# Side-chain requirements for an antibody against the Rgl2 Ras-associating domain

The surface covered by the antibody Fv lay on the Ras-associating domain of mouse Ral guanine nucleotide dissociation stimulator-like 2 (Rgl2). It comprised several β-strands, their adjoining loops and a basic patch on a helix.

Target sequence: DCRIIRVQMELGEDGSVYKSILVTSQDKAPSVISRVLKKNNRDSAVASEFELVQLLPGDRELTIPHSANVFYAMDGASHDFLLRQRRR

Starting design: VH: QVQLVQSGAEVKKPGASVKVSCKASGYTSKYDRINWMRQAPGQGLEWMGWIKLINGKATYADKFQGRVTFTLDTSISTAYMELSRLRSDDTAVYYCARTIMAISQPIPGFDIWGQGTLVTVSS VL: DVVMTQSPLSLPVTLGQPASISCRSSQSLGDKDSVANLHWYLQKPGQSPQLLIYLISHRLSGVPDRFSGSGSGTDFTLKISRVEAEDVGVYYCMQNDELPFTFGQGTKLEIK

The two are predicted to dock like this:
Amino acid sequence: DCRIIRVQMELGEDGSVYKSILVTSQDKAPSVISRVLKKNNRDSAVASEFELVQLLPGDRELTIPHSANVFYAMDGASHDFLLRQRRR
Amino acid sequence: QVQLVQSGAEVKKPGASVKVSCKASGYTSKYDRINWMRQAPGQGLEWMGWIKLINGKATYADKFQGRVTFTLDTSISTAYMELSRLRSDDTAVYYCARTIMAISQPIPGFDIWGQGTLVTVSS
Amino acid sequence: DVVMTQSPLSLPVTLGQPASISCRSSQSLGDKDSVANLHWYLQKPGQSPQLLIYLISHRLSGVPDRFSGSGSGTDFTLKISRVEAEDVGVYYCMQNDELPFTFGQGTKLEIK
């Protein structure tokens, strides 16, 4: 019903502390991004400027589309995520 | 399996520097951080800071800022902690530690610790 | 800095009896949207610390089910339902929600 993800925010040179975020089956990427930004004392209104990235074995990355459900992205996969600025 | 193996015990005089190594064996992720802690004899644990494997950038606890430097040698999977201008109250066991990548349930604590390195500072 | 305060600091226990260790943080950890990064370690005599409980209540694989953790806000508890000889050592709570990361002072568990 709930899952826990570990999220680190990519901030310039320093990075953020890991946050352990509760995710429900109704959470899509923007709502998760907003919560991570708030937990890092950042303006959650800029969530669209960020992307949530799932970290996979072998140093692989999977960018989670904003339309995607984060809860189900974890089925058989990693619970480690990175929040970073979107690239153009 | 991942292991962290630290360099051996050191005896130093006040004013000297010490450099402790922490070699990782087994798989590590570029997204990992190596944390450093110390424990004075009969005392509790104290976090000193971390270094990020992806870019070699360090964050230091304010207490140690200016005296401690964390570095990496990625070619030999080794992190280093150097503490300068040693004082007798720097006598402690120094530990490196990291978290495991959370393939299933996240484990944000430090579940992999080095064996510790005793640094004794005496005149 | 978030101060972690443990009680008791010394805990003599008879084999087979329960033990309870309290950890209090100087500010609230976690909320309805997140889980506190609050963890418990055991340092057995002559050894490195080892993780027992992470995220308040989750036992690391291989940790006996006689160990349990609970709490929220500022108050957290580690319980051992029946103390065994191998449980001797110093127990630490630790938070890594806020920089700098901080540990409690430790609770030395001894068999009396």

All structures were computed, and each effect on binding was judged from a prediction model's assessment of the interface rather than measured. Each mutant was compared with the parent sequence, meaning the best design at that point. Numbering is sequential along each chain.

## The heavy-chain CDR3 and the target loop around H79

Heavy-chain A102S was predicted to be neutral and was not retained. Alanine only grazed target H79 and D80, and serine stayed similarly peripheral, with no hydrogen-bond partner on the target for its hydroxyl.

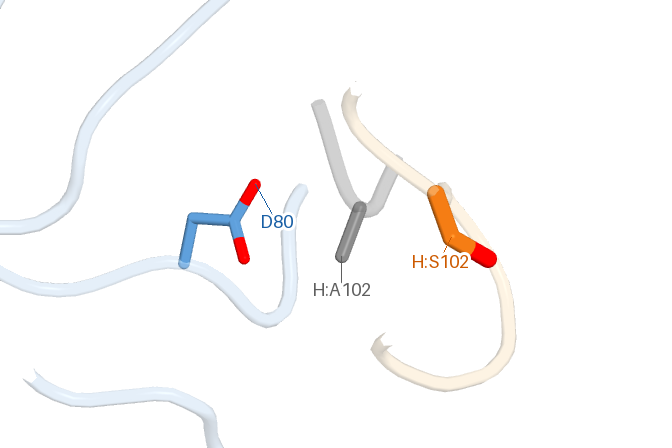
Heavy-chain A102S near target D80, with the old side chain in gray, the new one in orange and the target in blue. In every panel, a dashed line is a polar contact in that particular model; the text counts only contacts that most of the models share.

Heavy-chain S104D ranked higher and became the parent sequence. Both residues hydrogen-bonded to target H79 through their backbone, so the contacts did not explain the gain.

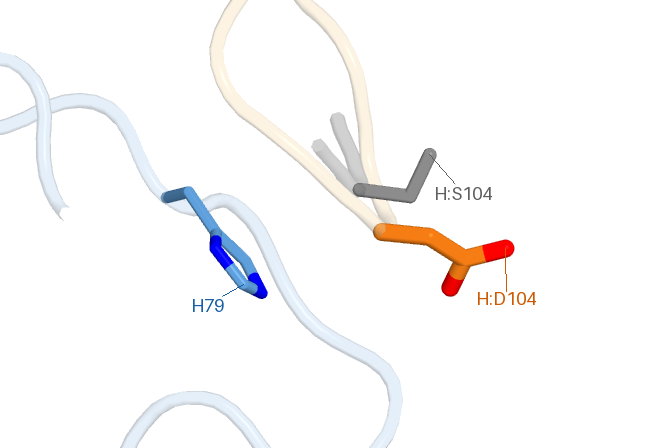
Heavy-chain S104D beside target H79.

The predicted effect of heavy-chain I103Q/D104S/Q105Y was negative. Positions 103 and 104 both lost their backbone hydrogen bonds to target H79, and the new tyrosine found no steady partner. The loop tip appeared to have loosened, although no single substitution could be blamed.

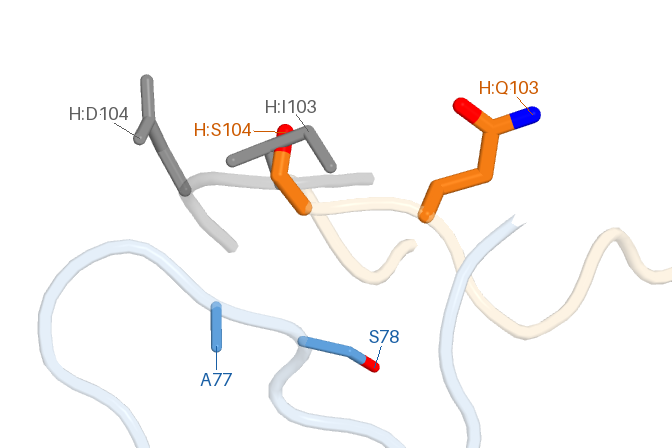
Heavy-chain I103Q and D104S near target A77 and S78, with the old binder superimposed on the new pose.

Heavy-chain K57R/I103Y/P108T ranked slightly higher and was carried forward. Like isoleucine, the tyrosine bonded to target H79 through its backbone, but it also lay against target L56, P57 and S78, a partly nonpolar patch suited to a broad ring. Threonine rested against target R6, which proline had only brushed, while arginine kept contact with target E13 without lysine's salt bridge. Heavy-chain M101 meanwhile lost target L56 and P57, so the tyrosine partly replaced existing packing, perhaps limiting the combined gain.

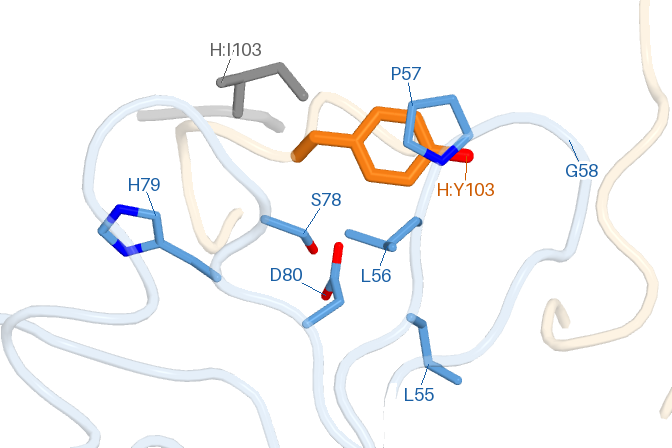
Heavy-chain I103Y among target L55, L56, P57, S78 and H79.

## The target loop from E13 to Y18

Light-chain F101Y was predicted to be strongly deleterious. Phenylalanine had made a nonpolar contact with target V17, whereas the mutant could not be placed reliably on the target. The added hydroxyl may have lacked room or a polar partner at this site.

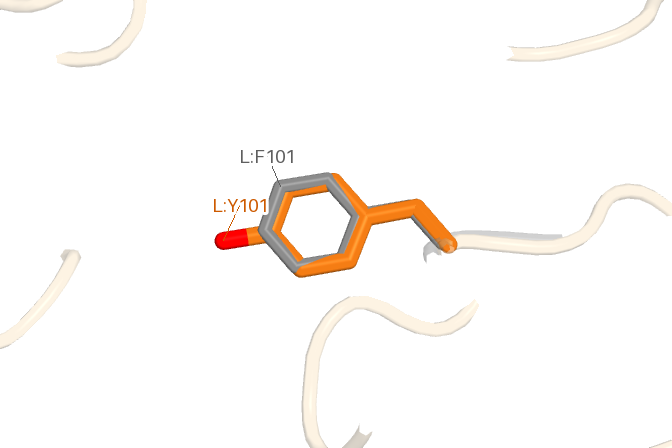
Light-chain F101Y, with the old binder superimposed on the new pose and no target residue near enough to draw.

For heavy-chain K52Q the predicted effect was positive, and the substitution entered the parent sequence. Lysine had hydrogen-bonded to the backbone of target E13 and leaned on G15; glutamine bonded to the backbone of both. A neutral amide, able to donate and accept hydrogen bonds, plausibly matched this exposed main chain better.

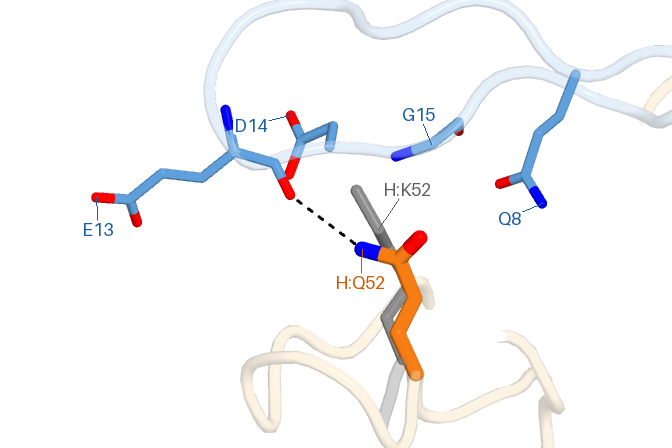
Heavy-chain K52Q with target Q8, E13, D14 and G15.

## The light-chain CDR1, the target strand and the helix

Heavy-chain Q52N with light-chain K32I/V35T ranked far lower. The shorter asparagine bonded to the backbone of target D14 instead of E13 and G15. Isoleucine met target K38 and K39, where lysine had only skimmed L22. Threonine preserved valine's packing against target I4 and L22 and formed hydrogen bonds with S20 and K39, but the backbone-to-backbone bond with S20 disappeared. Either the shortened amide or the altered strand pairing could have outweighed the added contacts.

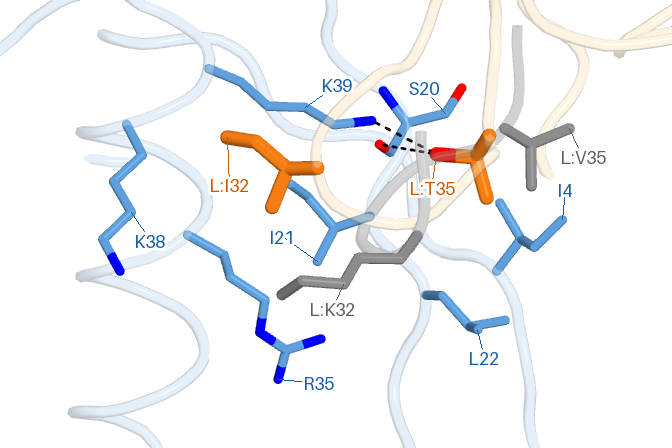
Light-chain V35T and K32I with target I4, S20, L22, K38 and K39.

Light-chain D33G/V35A/N37Y had a strongly negative predicted effect, and no dependable model of the complex emerged. In the parent sequence, the aspartate and valine had paired with the backbone of target L22 and S20, respectively, while the asparagine bonded to target Y18 and S20. Glycine's flexibility, alanine's smaller surface or tyrosine's bulk could each have disrupted this close fit.

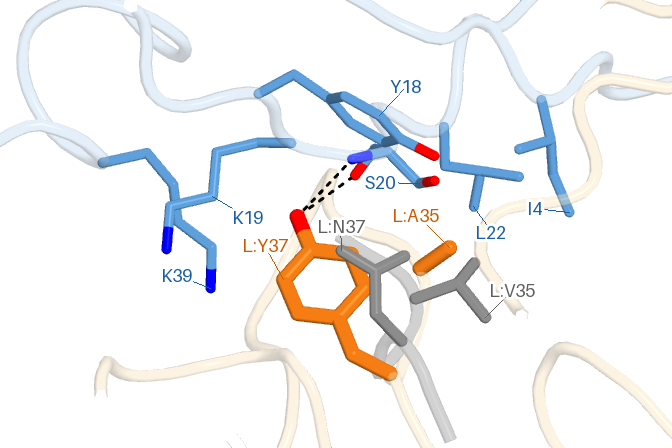
Light-chain V35A and N37Y with target I4, Y18, S20 and L22.

The light-chain D31Q mutant ranked lower. Its glutamine still hydrogen-bonded to target K39, but the aspartate's salt bridge was gone. This suggested that the lysine on the helix was better served by a negative charge than by polarity alone.

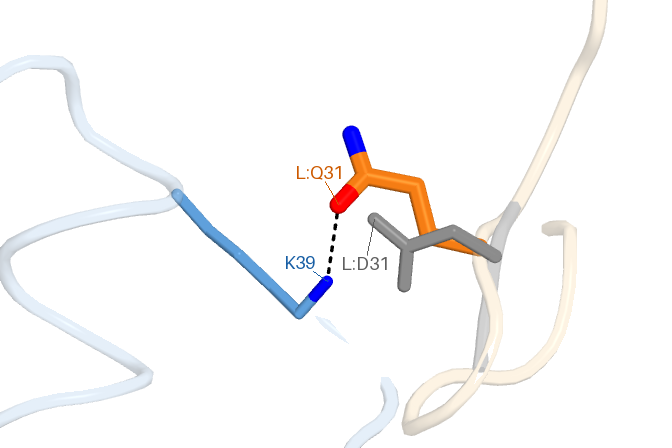
Light-chain D31Q beside target K39.

## The heavy-chain contacts around target E13, P57 and H79

Heavy-chain S29N/W50F/Y103V was predicted to be highly deleterious. Asparagine lost serine's hydrogen bond to target D59, and phenylalanine lost tryptophan's contact with target V17. Valine kept a backbone bond to target H79 but gave up tyrosine's packing across L55, L56, P57 and S78. Shrinking two aromatic residues probably removed useful surface, though the three effects were not separated.

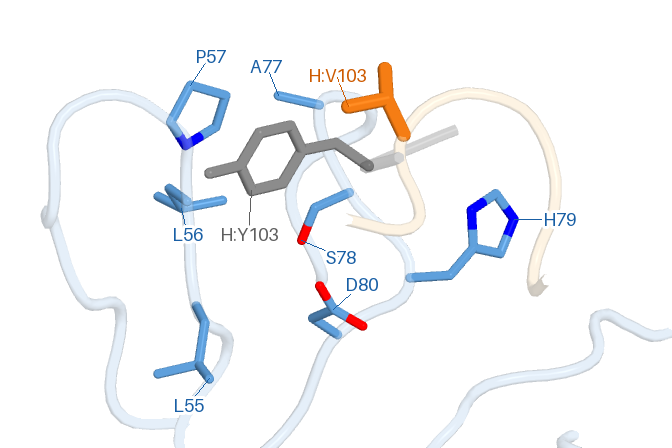
Heavy-chain Y103V with target L55, L56, P57, S78 and H79.

Restoring starting residues through heavy-chain Q52K/Y103I/D104S gave a negative predicted effect. Lysine failed to make glutamine's bonds to the backbone of target E13 and G15, and isoleucine lacked tyrosine's packing around target P57. Both isoleucine and serine bonded to target H79 through their backbone, which apparently did not compensate.

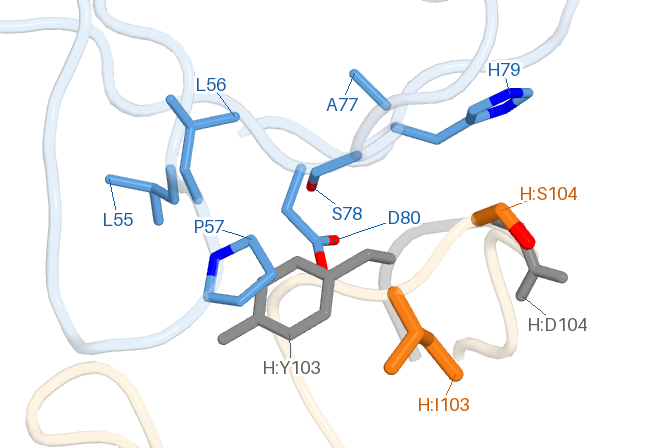
Heavy-chain Y103I and D104S with target L55 to P57 and A77 to D80.

Heavy-chain D104F ranked level with the parent sequence and was not adopted. Aspartate by now made only glancing contact with target A77 and H79, whereas phenylalanine settled against A77. Elsewhere, heavy-chain Q52 lost its bonds to the target backbone, possibly offsetting that contact. A negative charge at position 104 thus seemed dispensable in this background.

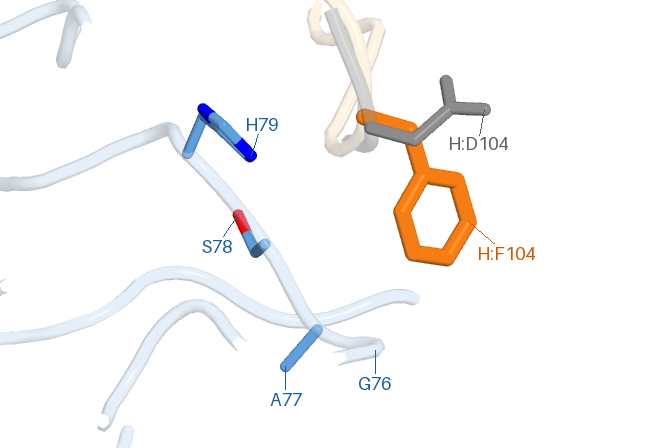
Heavy-chain D104F beside target G76, A77, S78 and H79.

## The target strands and their margins

The combination of heavy-chain R57K/M101D and light-chain N37R ranked far lower and yielded no reliable binding geometry. The original arginine had formed salt bridges with target E13 and D14, the methionine had lain against L55 and D80, and the asparagine had bonded to Y18 and S20. The new aspartate may have been repelled by target D80, or the new arginine may have been too long to fit against the strand. Both mutants that enlarged light-chain N37 lost a defined pose, but each carried other substitutions.

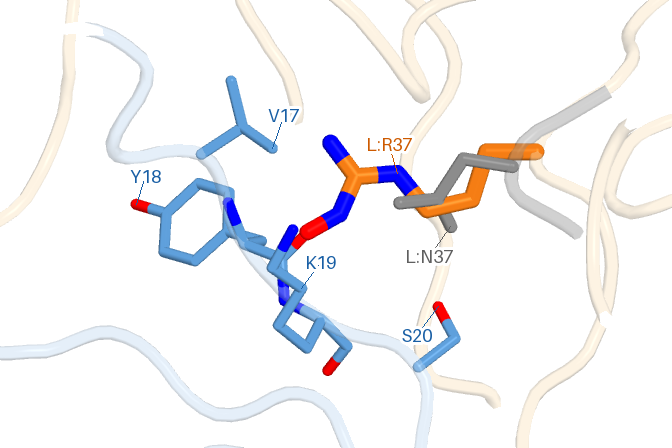
Light-chain N37R with target V17, Y18, K19 and S20.

Heavy-chain S29F/D104P with light-chain S34T was predicted to be neutral, leaving the parent sequence unchanged. Phenylalanine exchanged a hydrogen bond to target D59 for packing against L55, and threonine touched target K39 where serine had hydrogen-bonded to it. Proline made a backbone bond to target H79 that aspartate lacked. These gains and losses may have roughly cancelled.

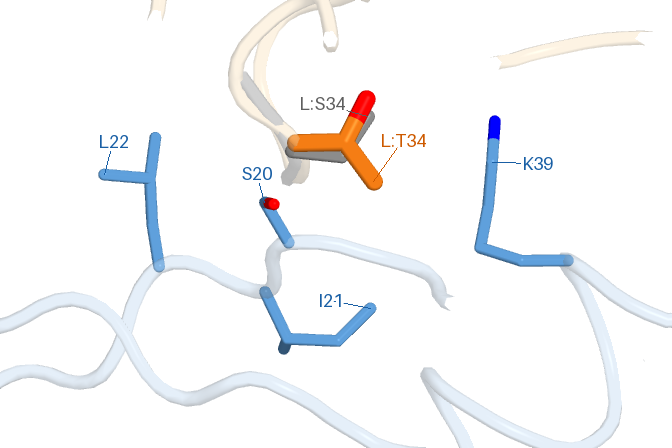
Light-chain S34T in the triple mutant, with target S20, I21, L22 and K39.

Heavy-chain Q52K/R57K/Y103I was predicted to be deleterious. Lysine at 52 scarcely reached target E13, and lysine at 57 kept the salt bridge to target D14 but not that to E13. Isoleucine retained only target P57 from tyrosine's contacts. The result agreed with the earlier preference for glutamine at 52, although all three reversions could have contributed.

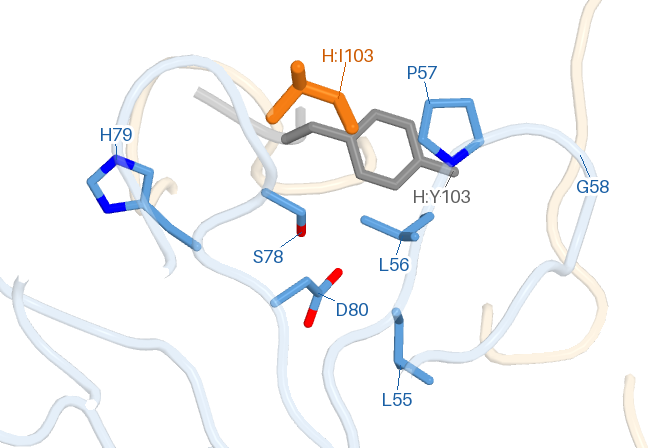
Heavy-chain Y103I with target L55 to G58 and S78 to D80.

On its own, light-chain S34T had no appreciable predicted effect and was not kept. The hydrogen bond to target K39 again gave way to packing against that lysine, suggesting that this bond mattered less than the salt bridge from light-chain D31.

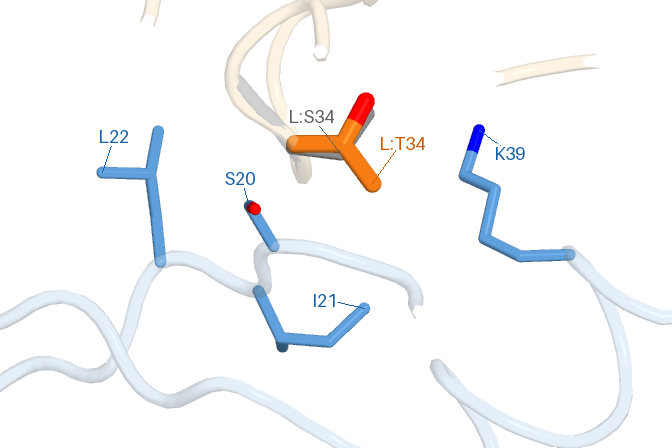
Light-chain S34T alone, with target S20, I21, L22 and K39.

## The interface as a whole

The best design carried heavy-chain K52Q/K57R/I103Y/S104D/P108T with an unchanged light chain. It ranked far higher than the starting design, and its interface was predicted with confidence.

Final design: VH: QVQLVQSGAEVKKPGASVKVSCKASGYTSKYDRINWMRQAPGQGLEWMGWIQLINGRATYADKFQGRVTFTLDTSISTAYMELSRLRSDDTAVYYCARTIMAYDQPITGFDIWGQGTLVTVSS VL: DVVMTQSPLSLPVTLGQPASISCRSSQSLGDKDSVANLHWYLQKPGQSPQLLIYLISHRLSGVPDRFSGSGSGTDFTLKISRVEAEDVGVYYCMQNDELPFTFGQGTKLEIK

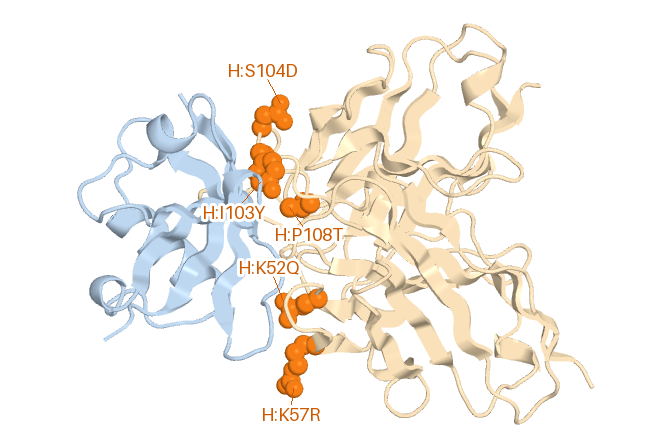
The final complex, with the target in pale blue, the binder in pale orange and side chains that differ from the start as orange spheres.

On the heavy chain, the predictions favored glutamine over lysine at 52, facing the backbone of target E13 and G15. They also favored tyrosine at 103 across target L55 to P57, arginine at 57 beside the acidic E13 and D14, and threonine at 108 against R6, although these were tested only in combinations. Aspartate was preferred to serine at 104, but phenylalanine later served about as well. Large hydrophobic residues remained at heavy-chain W50 and M101, against target V17 and L55, and the combinations that replaced either ranked far lower.

On the light chain, the predictions favored an acid at 31 for target K39 and phenylalanine at 101 for target V17. With less direct support, they favored preserving the backbone pairing of light-chain D33 and V35 and the compact amide of N37 along the target strand. Small changes were tolerated at heavy-chain 102 and light-chain 34. The changes to avoid were a hydroxyl on light-chain F101, loss of the charge at light-chain D31 and, more tentatively, added bulk at light-chain 37 or an acid facing target D80.